The target is the laminin G-like domain of human sex hormone-binding globulin.

Target sequence: GIFLPPGTQAEFNLRDIPQPHAEPWAFSLDLGLKQAAGSGHLLALGTPENPSWLSLHLQDQKVVLSSGSGPGLDLPLVLGLPLQLKLSMSRVVLSQGSKMKALALPPLGLAPLLNLWAKPQGRLFLGALPGEDSSTSFCLNGLWAQGQRLDVDQALNRSHEIWTHSC

Starting minibinder sequence: SWRLKRELRRLYREAERLYNELVRAGHPGLNEEMREFYRHLKERYRELMASKEDKTKELEELIATAEFAVRVLRRIGQ

Modelled complex:
């Protein structure tokens, strides 16, 4: 796995990740956390100017999903269980093991987010957001987006301090 | 603004053309979620294009939505 110390980040170009589909889910994310502590962002979708159109962050041992000003979802974090995020055109599902929470949105609600793949500055941010004073540290067994394993050595930008050896 | 309405019209017309082609063909990739999505896109398009108020943010959001619709509809048809 890889270890992200506090304040570290990796930035991926969404154009390197397969585009959203209509079926069965437009976007799928799988996150394998072995260790996690502190508070701050785990992952976000957005642009450098507005990096958290949709985000996952750690707070009080919960994983919290946020979409700007709208209502969010949360689950108690269970280390060692895969954390899954799935989006359709109008639904968000956050799940871990047998636990899941879902949020229904208006029929067009996620289309602007899913259109990030068309923007040249569309990004997936792993770890601290640009400018965030994050205390979060975590160890990833793996990160999959659209079924494609992401390798931090292939990121557009990454913090030097991220460890690529097993944690 | 007039320029945003022009861009939205261009994108919507392309989404409409693609959607109608898939419907006419009875394309199996055109599922109920995408049909519902298109229905709401069409309804929202009509509302914004008829409005005389300045709705710049709403126009920009629907432009992004229509762009996404065009991309997905093309992919279904391939």
């Amino acid at each position: 796995g890889i270890f992200l110390p506090p304040g570290t980040q990796a930035e991926f170009n969404l154009r390197d990740i397969p585009q959203p589909h209509a079926e069965p889910w437009a976007f799928s994310l799988d996150l394998g956390l072995k260790q996690a502590a502190g508070s701050g962002h785990l992952l976000a979708l957005g642009t450098p100017e507005n990096p958290s159109w949709l985000s996952l962050h750690l707070q009080d041992q919960k994983v919290v999903l946020s979409s700007g000003s709208g209502p969010g979802l949360d689950l108690p974090l269970v280390l060692g269980l895969p954390l899954q995020l799935k989006l359709s055109m109008s639904r968000v599902v956050l799940s871990q093991g047998s636990k899941m929470k879902a949020l229904a949105l208006p029929p067009l609600g996620l289309a602007p987010l899913l259109n990030l793949w068309a923007k040249p500055q569309g990004r997936l941010f792993l770890g601290a957001l640009p400018g965030e004073d994050s205390s979060t540290s975590f160890c990833l067994n793996g990160l999959w987006a659209q079924g494609q394993r992401l390798d931090v050595d292939q990121a557009l930008n990454r913090s030097h301090e991220i460890w690529t050896h097993s944690c | 603004s007039w320029r945003l309405k022009r861009e939205l019209r261009r994108l919507y017309r392309e989404a409409e053309r693609l959607y109608n082609e898939l419907v006419r063909a009875g394309h199996p990739g055109l599922n109920e979620e995408m049909r519902e999505f298109y229905r709401h896109l069409k309804e929202r398009y009509r509302e914004l294009m008829a409005s005389k108020e300045d709705k710049t943010k709403e126009l920009e959001e629907l432009i992004a939505t229509a762009e996404f619709a065009v991309r997905v509809l093309r992919r279904i048809g391939q």

All structures and effects on binding described here are computed, not measured by experiment.

## Mutant 1

One would expect the Val23Ala + His27Asn variant to bind about as tightly as the starting design. Binder position 23, in helix 1, and position 27, in a loop, make no lasting contact with the target before or after mutation. The starting sequence remains the working design.

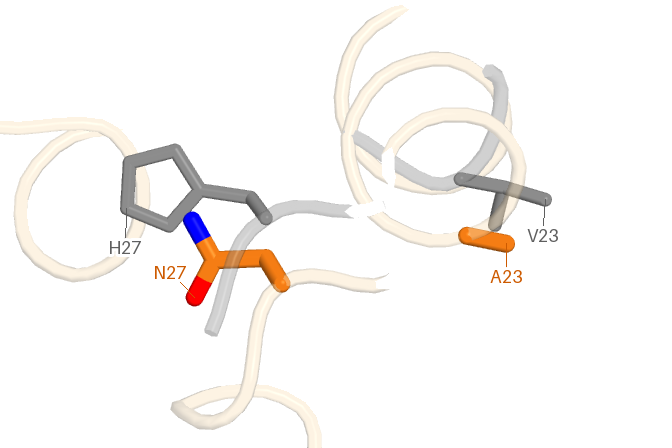
Val23Ala + His27Asn, with old side chains gray and new ones orange; target residues, blue in close-ups, are too distant to appear. Dashes in these pictures mark polar contacts in a single prediction; the text counts only contacts that most of the models share.

## Mutant 2

With Arg46Glu + Arg71Asn, predicted binding goes up. Binder position 46, in helix 2, stays off the interface. In helix 3, Arg71 hydrogen-bonds to the target's Gln19, Asn115 and Leu114 backbone, whereas Asn71 only grazes the surface. New contacts may compensate: binder Glu33 hydrogen-bonds to target Ser90, and binder Glu67 rests against target Asn115 and Ala118. Both mutations enter the working design.

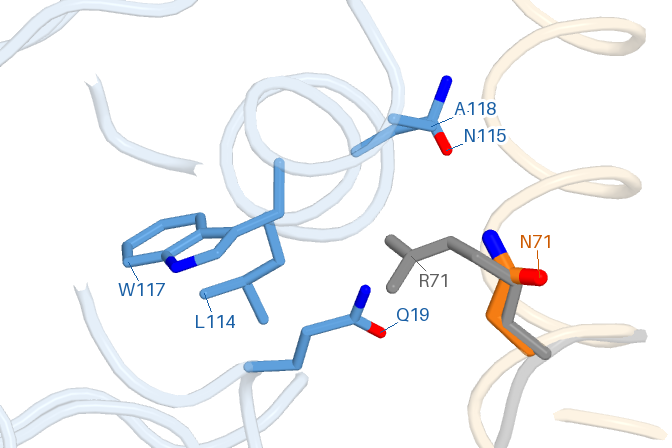
Arg71Asn beside target Gln19, Leu114, Asn115 and Ala118.

## Mutant 3

Phe37Leu + Asn71Leu is predicted to be very unfavorable for binding. Phe37, in binder helix 2, covers the target's hydrophobic Met89, Leu108 and Ala111. The mutant docks differently, with Leu37 against target Leu114 and Leu71 brushing target Ala22 and Met89. The aromatic ring may help set the orientation, but neither mutation is tested alone, and neither is kept.

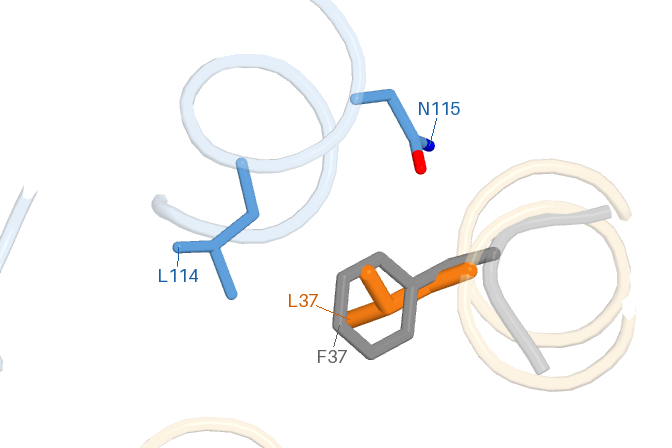
Phe37Leu near target Leu114 and Asn115, with the old binder laid onto the new pose.

## Mutant 4

The Val72Tyr + Arg75Gln variant probably binds much less strongly. In helix 3 of the working design, Val72 touches target Ala22 and Arg75 touches target Gln19. Tyrosine may be too bulky here, but the mutant cannot be placed reliably on the target, so its contacts are unknown. The working design stands.

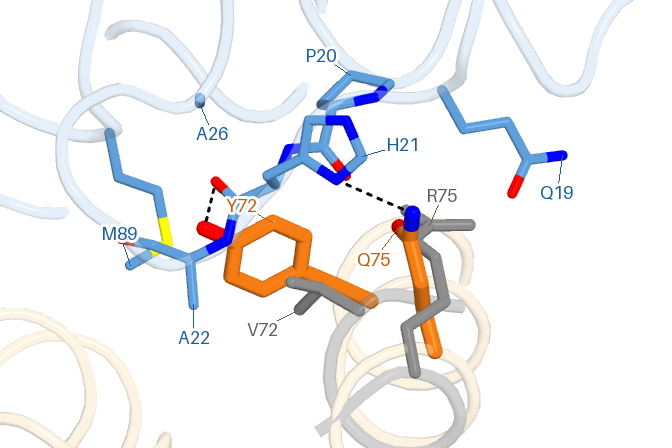
Val72Tyr + Arg75Gln with target Gln19, Pro20, His21 and Ala22.

## Mutant 5

One would expect His40Trp + Glu67Leu to bind far more weakly than the working design. Binder His40, in helix 2, lies against target Pro107 and Leu108, while binder Glu67 hydrogen-bonds to target Asn115. Tryptophan needs more room and a leucine side chain cannot form that bond, but without a dependable model of the complex the cause stays open. Both mutations are dropped.

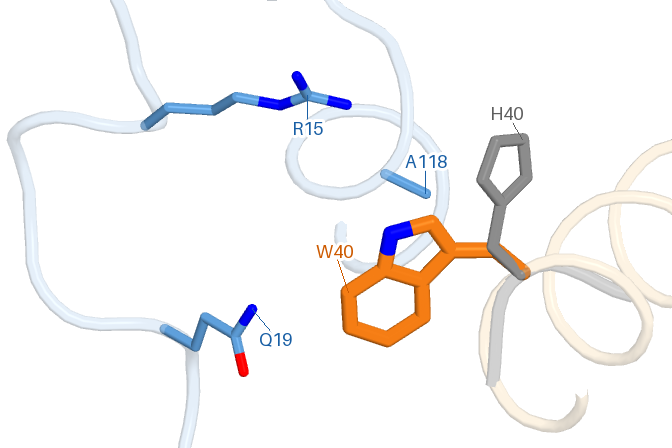
His40Trp with target Arg15, Gln19 and Ala118, the old binder superimposed on the new pose.

## Mutant 6

With Glu33Trp + Thr65Met, computed binding falls sharply. Glu33, in binder helix 2, hydrogen-bonds to target Ser88 and Ser90 and to the backbone of Met89 and Ser90. Thr65, in helix 3, meets target Leu108 and Ala111. No convincing pose emerges, perhaps because tryptophan cannot replace a carboxylate as a hydrogen-bond acceptor, although the longer methionine could also interfere. Neither is retained.

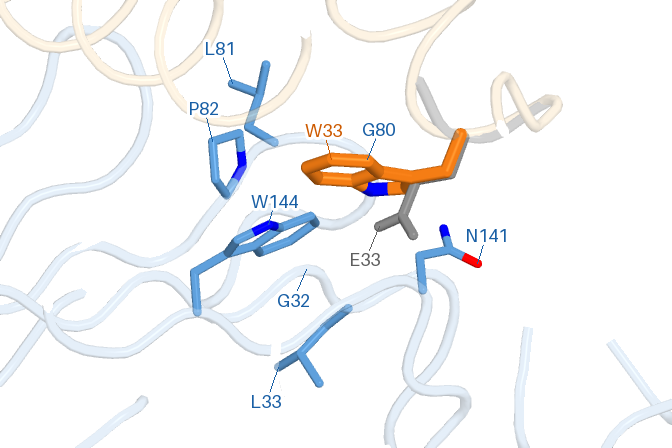
Glu33Trp with target Leu33, Leu81, Pro82 and Trp144, the old binder overlaid on the new pose.

## Mutant 7

Phe37Met + His40Asp + Glu46Lys + Ala64Asp is modelled as unfavorable for binding. Asp64, in binder helix 3, gains a salt bridge to target Lys119, but helix 2 loosens its hold. Position 37 loses target Ala111, position 40 loses target Leu108, and Glu33 gives up much of its hydrogen bonding while approaching the like-charged target Glu23. Binder position 46 remains out of contact. The losses seem to outweigh the salt bridge, and the working design is unchanged.

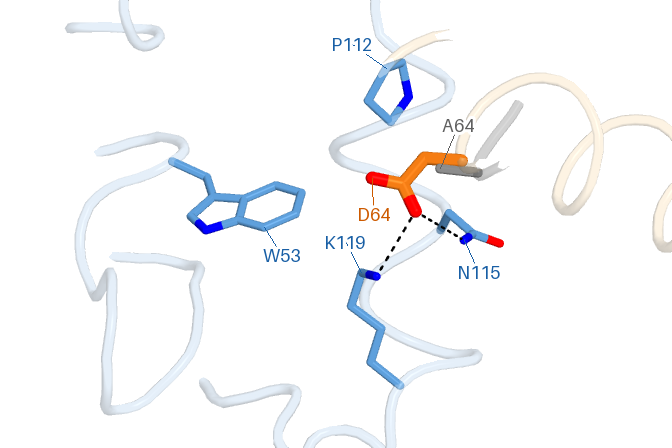
Ala64Asp with target Trp53, Pro112, Asn115 and Lys119.

## Mutant 8

The Glu33Ile + Leu41Lys + Phe68Leu + Asn71Phe variant probably binds far less strongly. It removes the binder's Glu33 carboxylate, puts a charge near target Leu108 and adds bulk at the lightly engaged position 71. It also shrinks Phe68, which reaches from helix 3 to target Pro20, Met89, Ala111, Leu114 and Asn115. Any of these could explain why no reliable pose is found, and all are discarded.

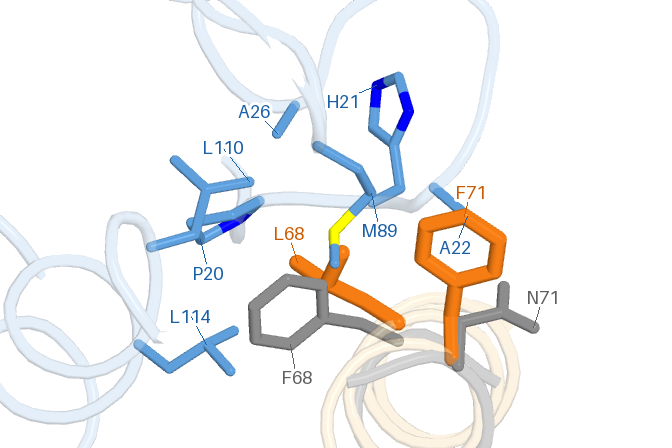
Phe68Leu + Asn71Phe with target Pro20, His21, Met89 and Leu114, the old binder laid onto the new pose.

## Mutant 9

One would expect Ala64Val + Glu67Ile + Phe68Tyr to bind more tightly than the working design. With these helix 3 mutations the binder shifts. Val64 meets target Leu114 and Asn115, Ile67 leaves the interface, and Tyr68 settles among target His21, Met89, Leu110 and Leu114. The ring may be better seated there, even though binder Phe37 and Thr65 lose some packing. All three mutations are carried forward.

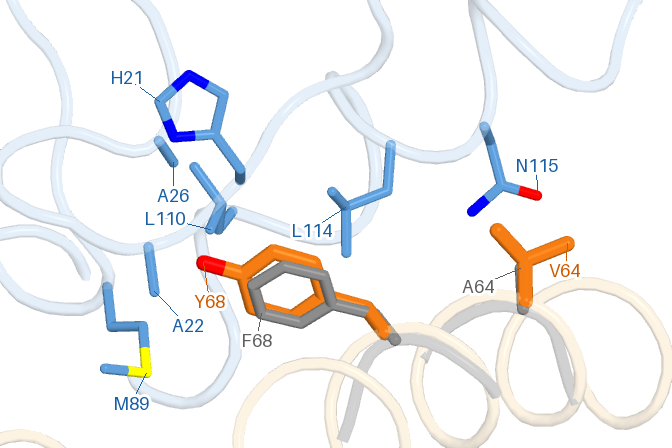
Phe68Tyr + Ala64Val with target His21, Met89, Leu110, Leu114 and Asn115, the old binder superimposed on the new pose.

## Mutant 10

With Trp2Pro + Tyr68Phe, predicted binding rises slightly. Binder position 2, in helix 1, has no steady partner on the target either way. Phe68 keeps the tyrosine's neighbors and adds target Ala22, suggesting that this largely nonpolar site has no need for a hydroxyl. Both mutations join the working design.

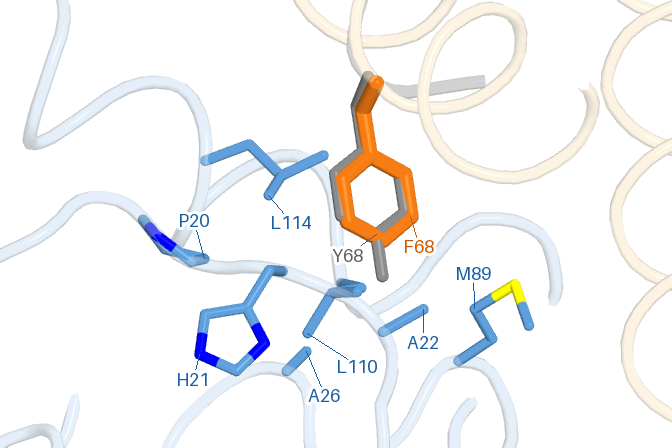
Tyr68Phe among target His21, Ala22, Met89, Leu110 and Leu114.

## Mutant 11

His40Lys + Leu41Met + Glu61Tyr is predicted to be slightly unfavorable for binding. Binder Lys40 still lies on target Pro107 and Leu108, and Met41, like leucine, only skims Leu108. In helix 3, Glu61 touches target Asn115, while Tyr61 also reaches Ala111 and Pro112. This broader packing does not explain the small decline. The mutant is set aside.

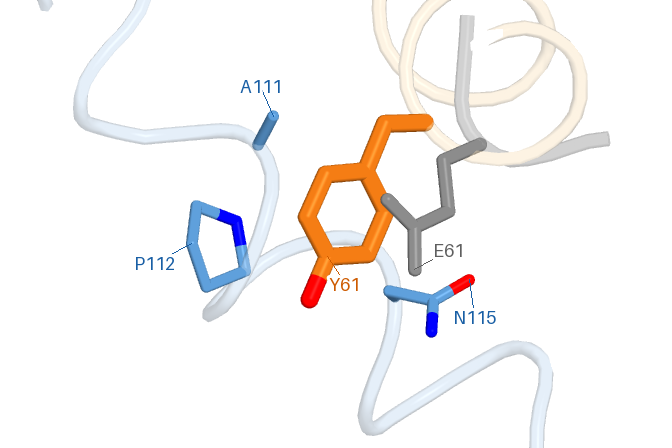
Glu61Tyr beside target Ala111, Pro112 and Asn115.

## Mutant 12

The Val64Ala + Val72Pro variant probably binds much more weakly. In the working design, Val64 contacts target Leu114 and Asn115, and Val72 contacts target Ala22; the mutant has no trustworthy placement. Proline lacks the backbone NH needed for helical hydrogen bonding, so it may distort helix 3. The pair is rejected.

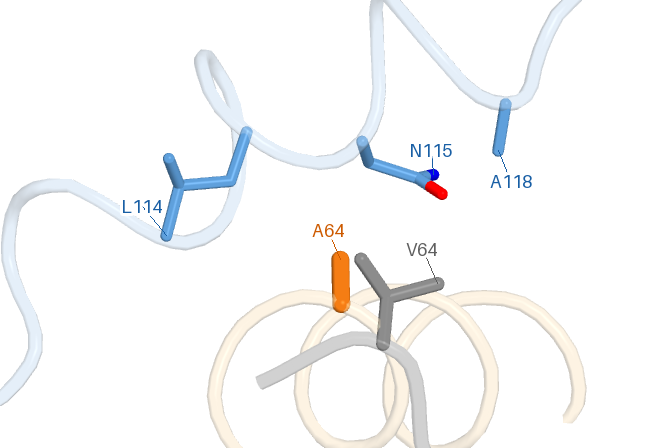
Val64Ala, from the double mutant, with target Leu114, Asn115 and Ala118.

## Mutant 13

One would expect Val64Ala alone to bind slightly more tightly than the working design. Alanine keeps the contacts with target Leu114 and Asn115, and its small size may let helix 3 settle closer: binder Glu61, Thr65 and Phe68 now reach target Pro112, Leu114 and Pro20, respectively. Ala64 is kept, and the result points to Val72Pro as the problem in mutant 12.

Only Glu67Ile now survives from mutant 9, which suggests, indirectly, that it drove that gain.

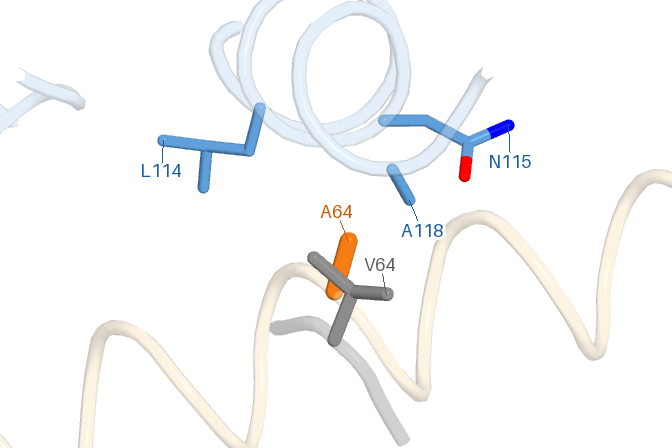
Val64Ala alone, with target Leu114, Asn115 and Ala118.

## Mutant 14

With Tyr12Phe + Met34Phe + Arg44Glu + Asn71Arg, computed binding edges up. Binder position 12, in helix 1, stays clear of the target, while positions 34 and 44, in helix 2, still touch target Met89 and Leu108, respectively. Where Asn71 hardly reaches target Gln19, the longer Arg71 lies along it and hydrogen-bonds to it and to the target's Pro20 backbone. These bonds may help in the shifted pose, although mutant 2 improved while losing this arginine. All four mutations are adopted.

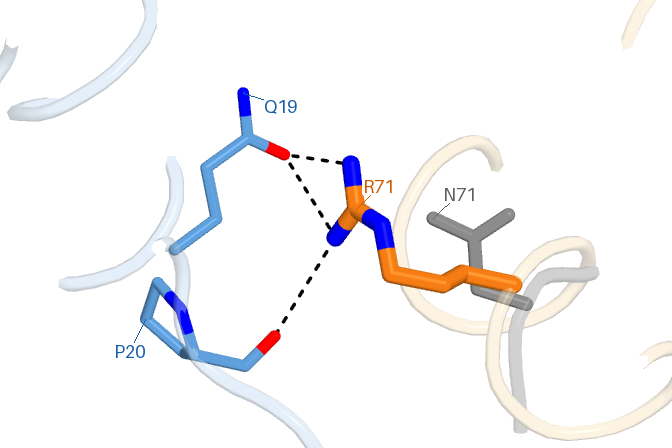
Asn71Arg with target Gln19 and Pro20.

## Mutant 15

Phe34Met + Glu44Arg + Glu61Pro is predicted to be roughly neutral for binding. Binder positions 34 and 44 keep their partners, and position 61 trades target Pro112 for Ala111 while retaining Asn115. Unless opposing effects cancel, positions 34 and 44 contributed little to the previous gain. The working design stays as it is.

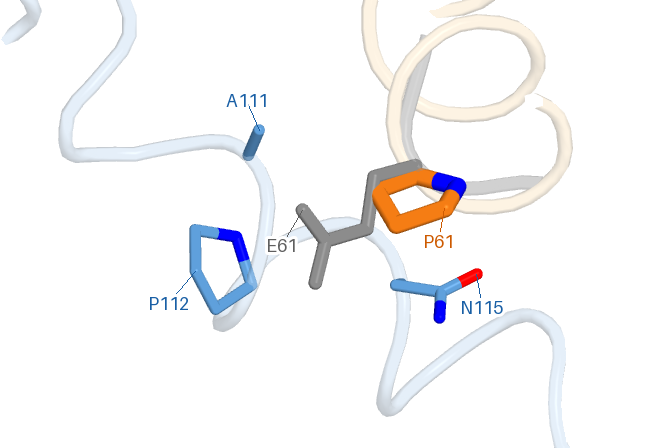
Glu61Pro beside target Ala111, Pro112 and Asn115.

## What the predictions favor

The best design overall is mutant 14, which has a confidently modelled interface and is predicted to bind far better than the start.

Final sequence: SPRLKRELRRLFREAERLYNELVRAGHPGLNEEFREFYRHLKEEYEELMASKEDKTKELEELIATAIFAVRVLRRIGQ

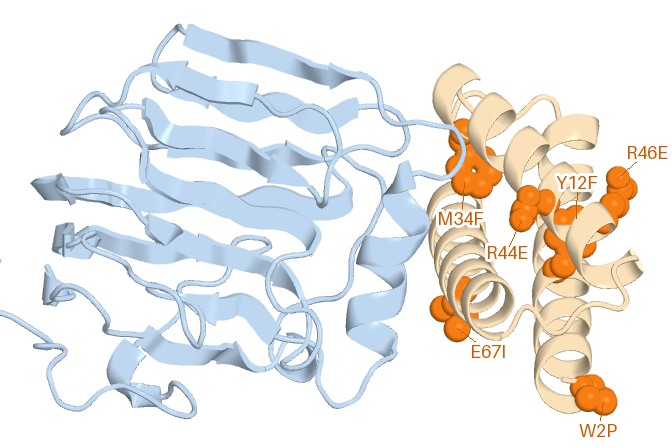
The final complex, with the target pale blue, the binder pale orange and side chains that differ from the start as orange spheres.

The predictions favor a hydrophobic face on binder helices 2 and 3, edged with hydrogen bonds. At its center are aromatic rings: Phe68 among target Pro20 to Ala22, Ala26, Met89, Leu110 and Leu114, and Phe37 on target Met89 and Leu108. Binder Glu33 supplies a hydrogen-bond acceptor for target Ser88 to Ser90, and binder His40 covers target Pro107 and Leu108. Replacements at binder positions 33, 37 and 40 all fare worse, though always alongside other mutations.

Along helix 3, the preference is for a small residue at 64, valine at 72 and probably isoleucine over glutamate at 67. Arg71 offers hydrogen bonds whose value seems to depend on the pose, while positions 34, 44 and 61 appear more tolerant. The models argue against proline at 72, against losing the aromatic rings or the Glu33 carboxylate, and against assuming that an extra salt bridge or broader packing will by itself strengthen binding.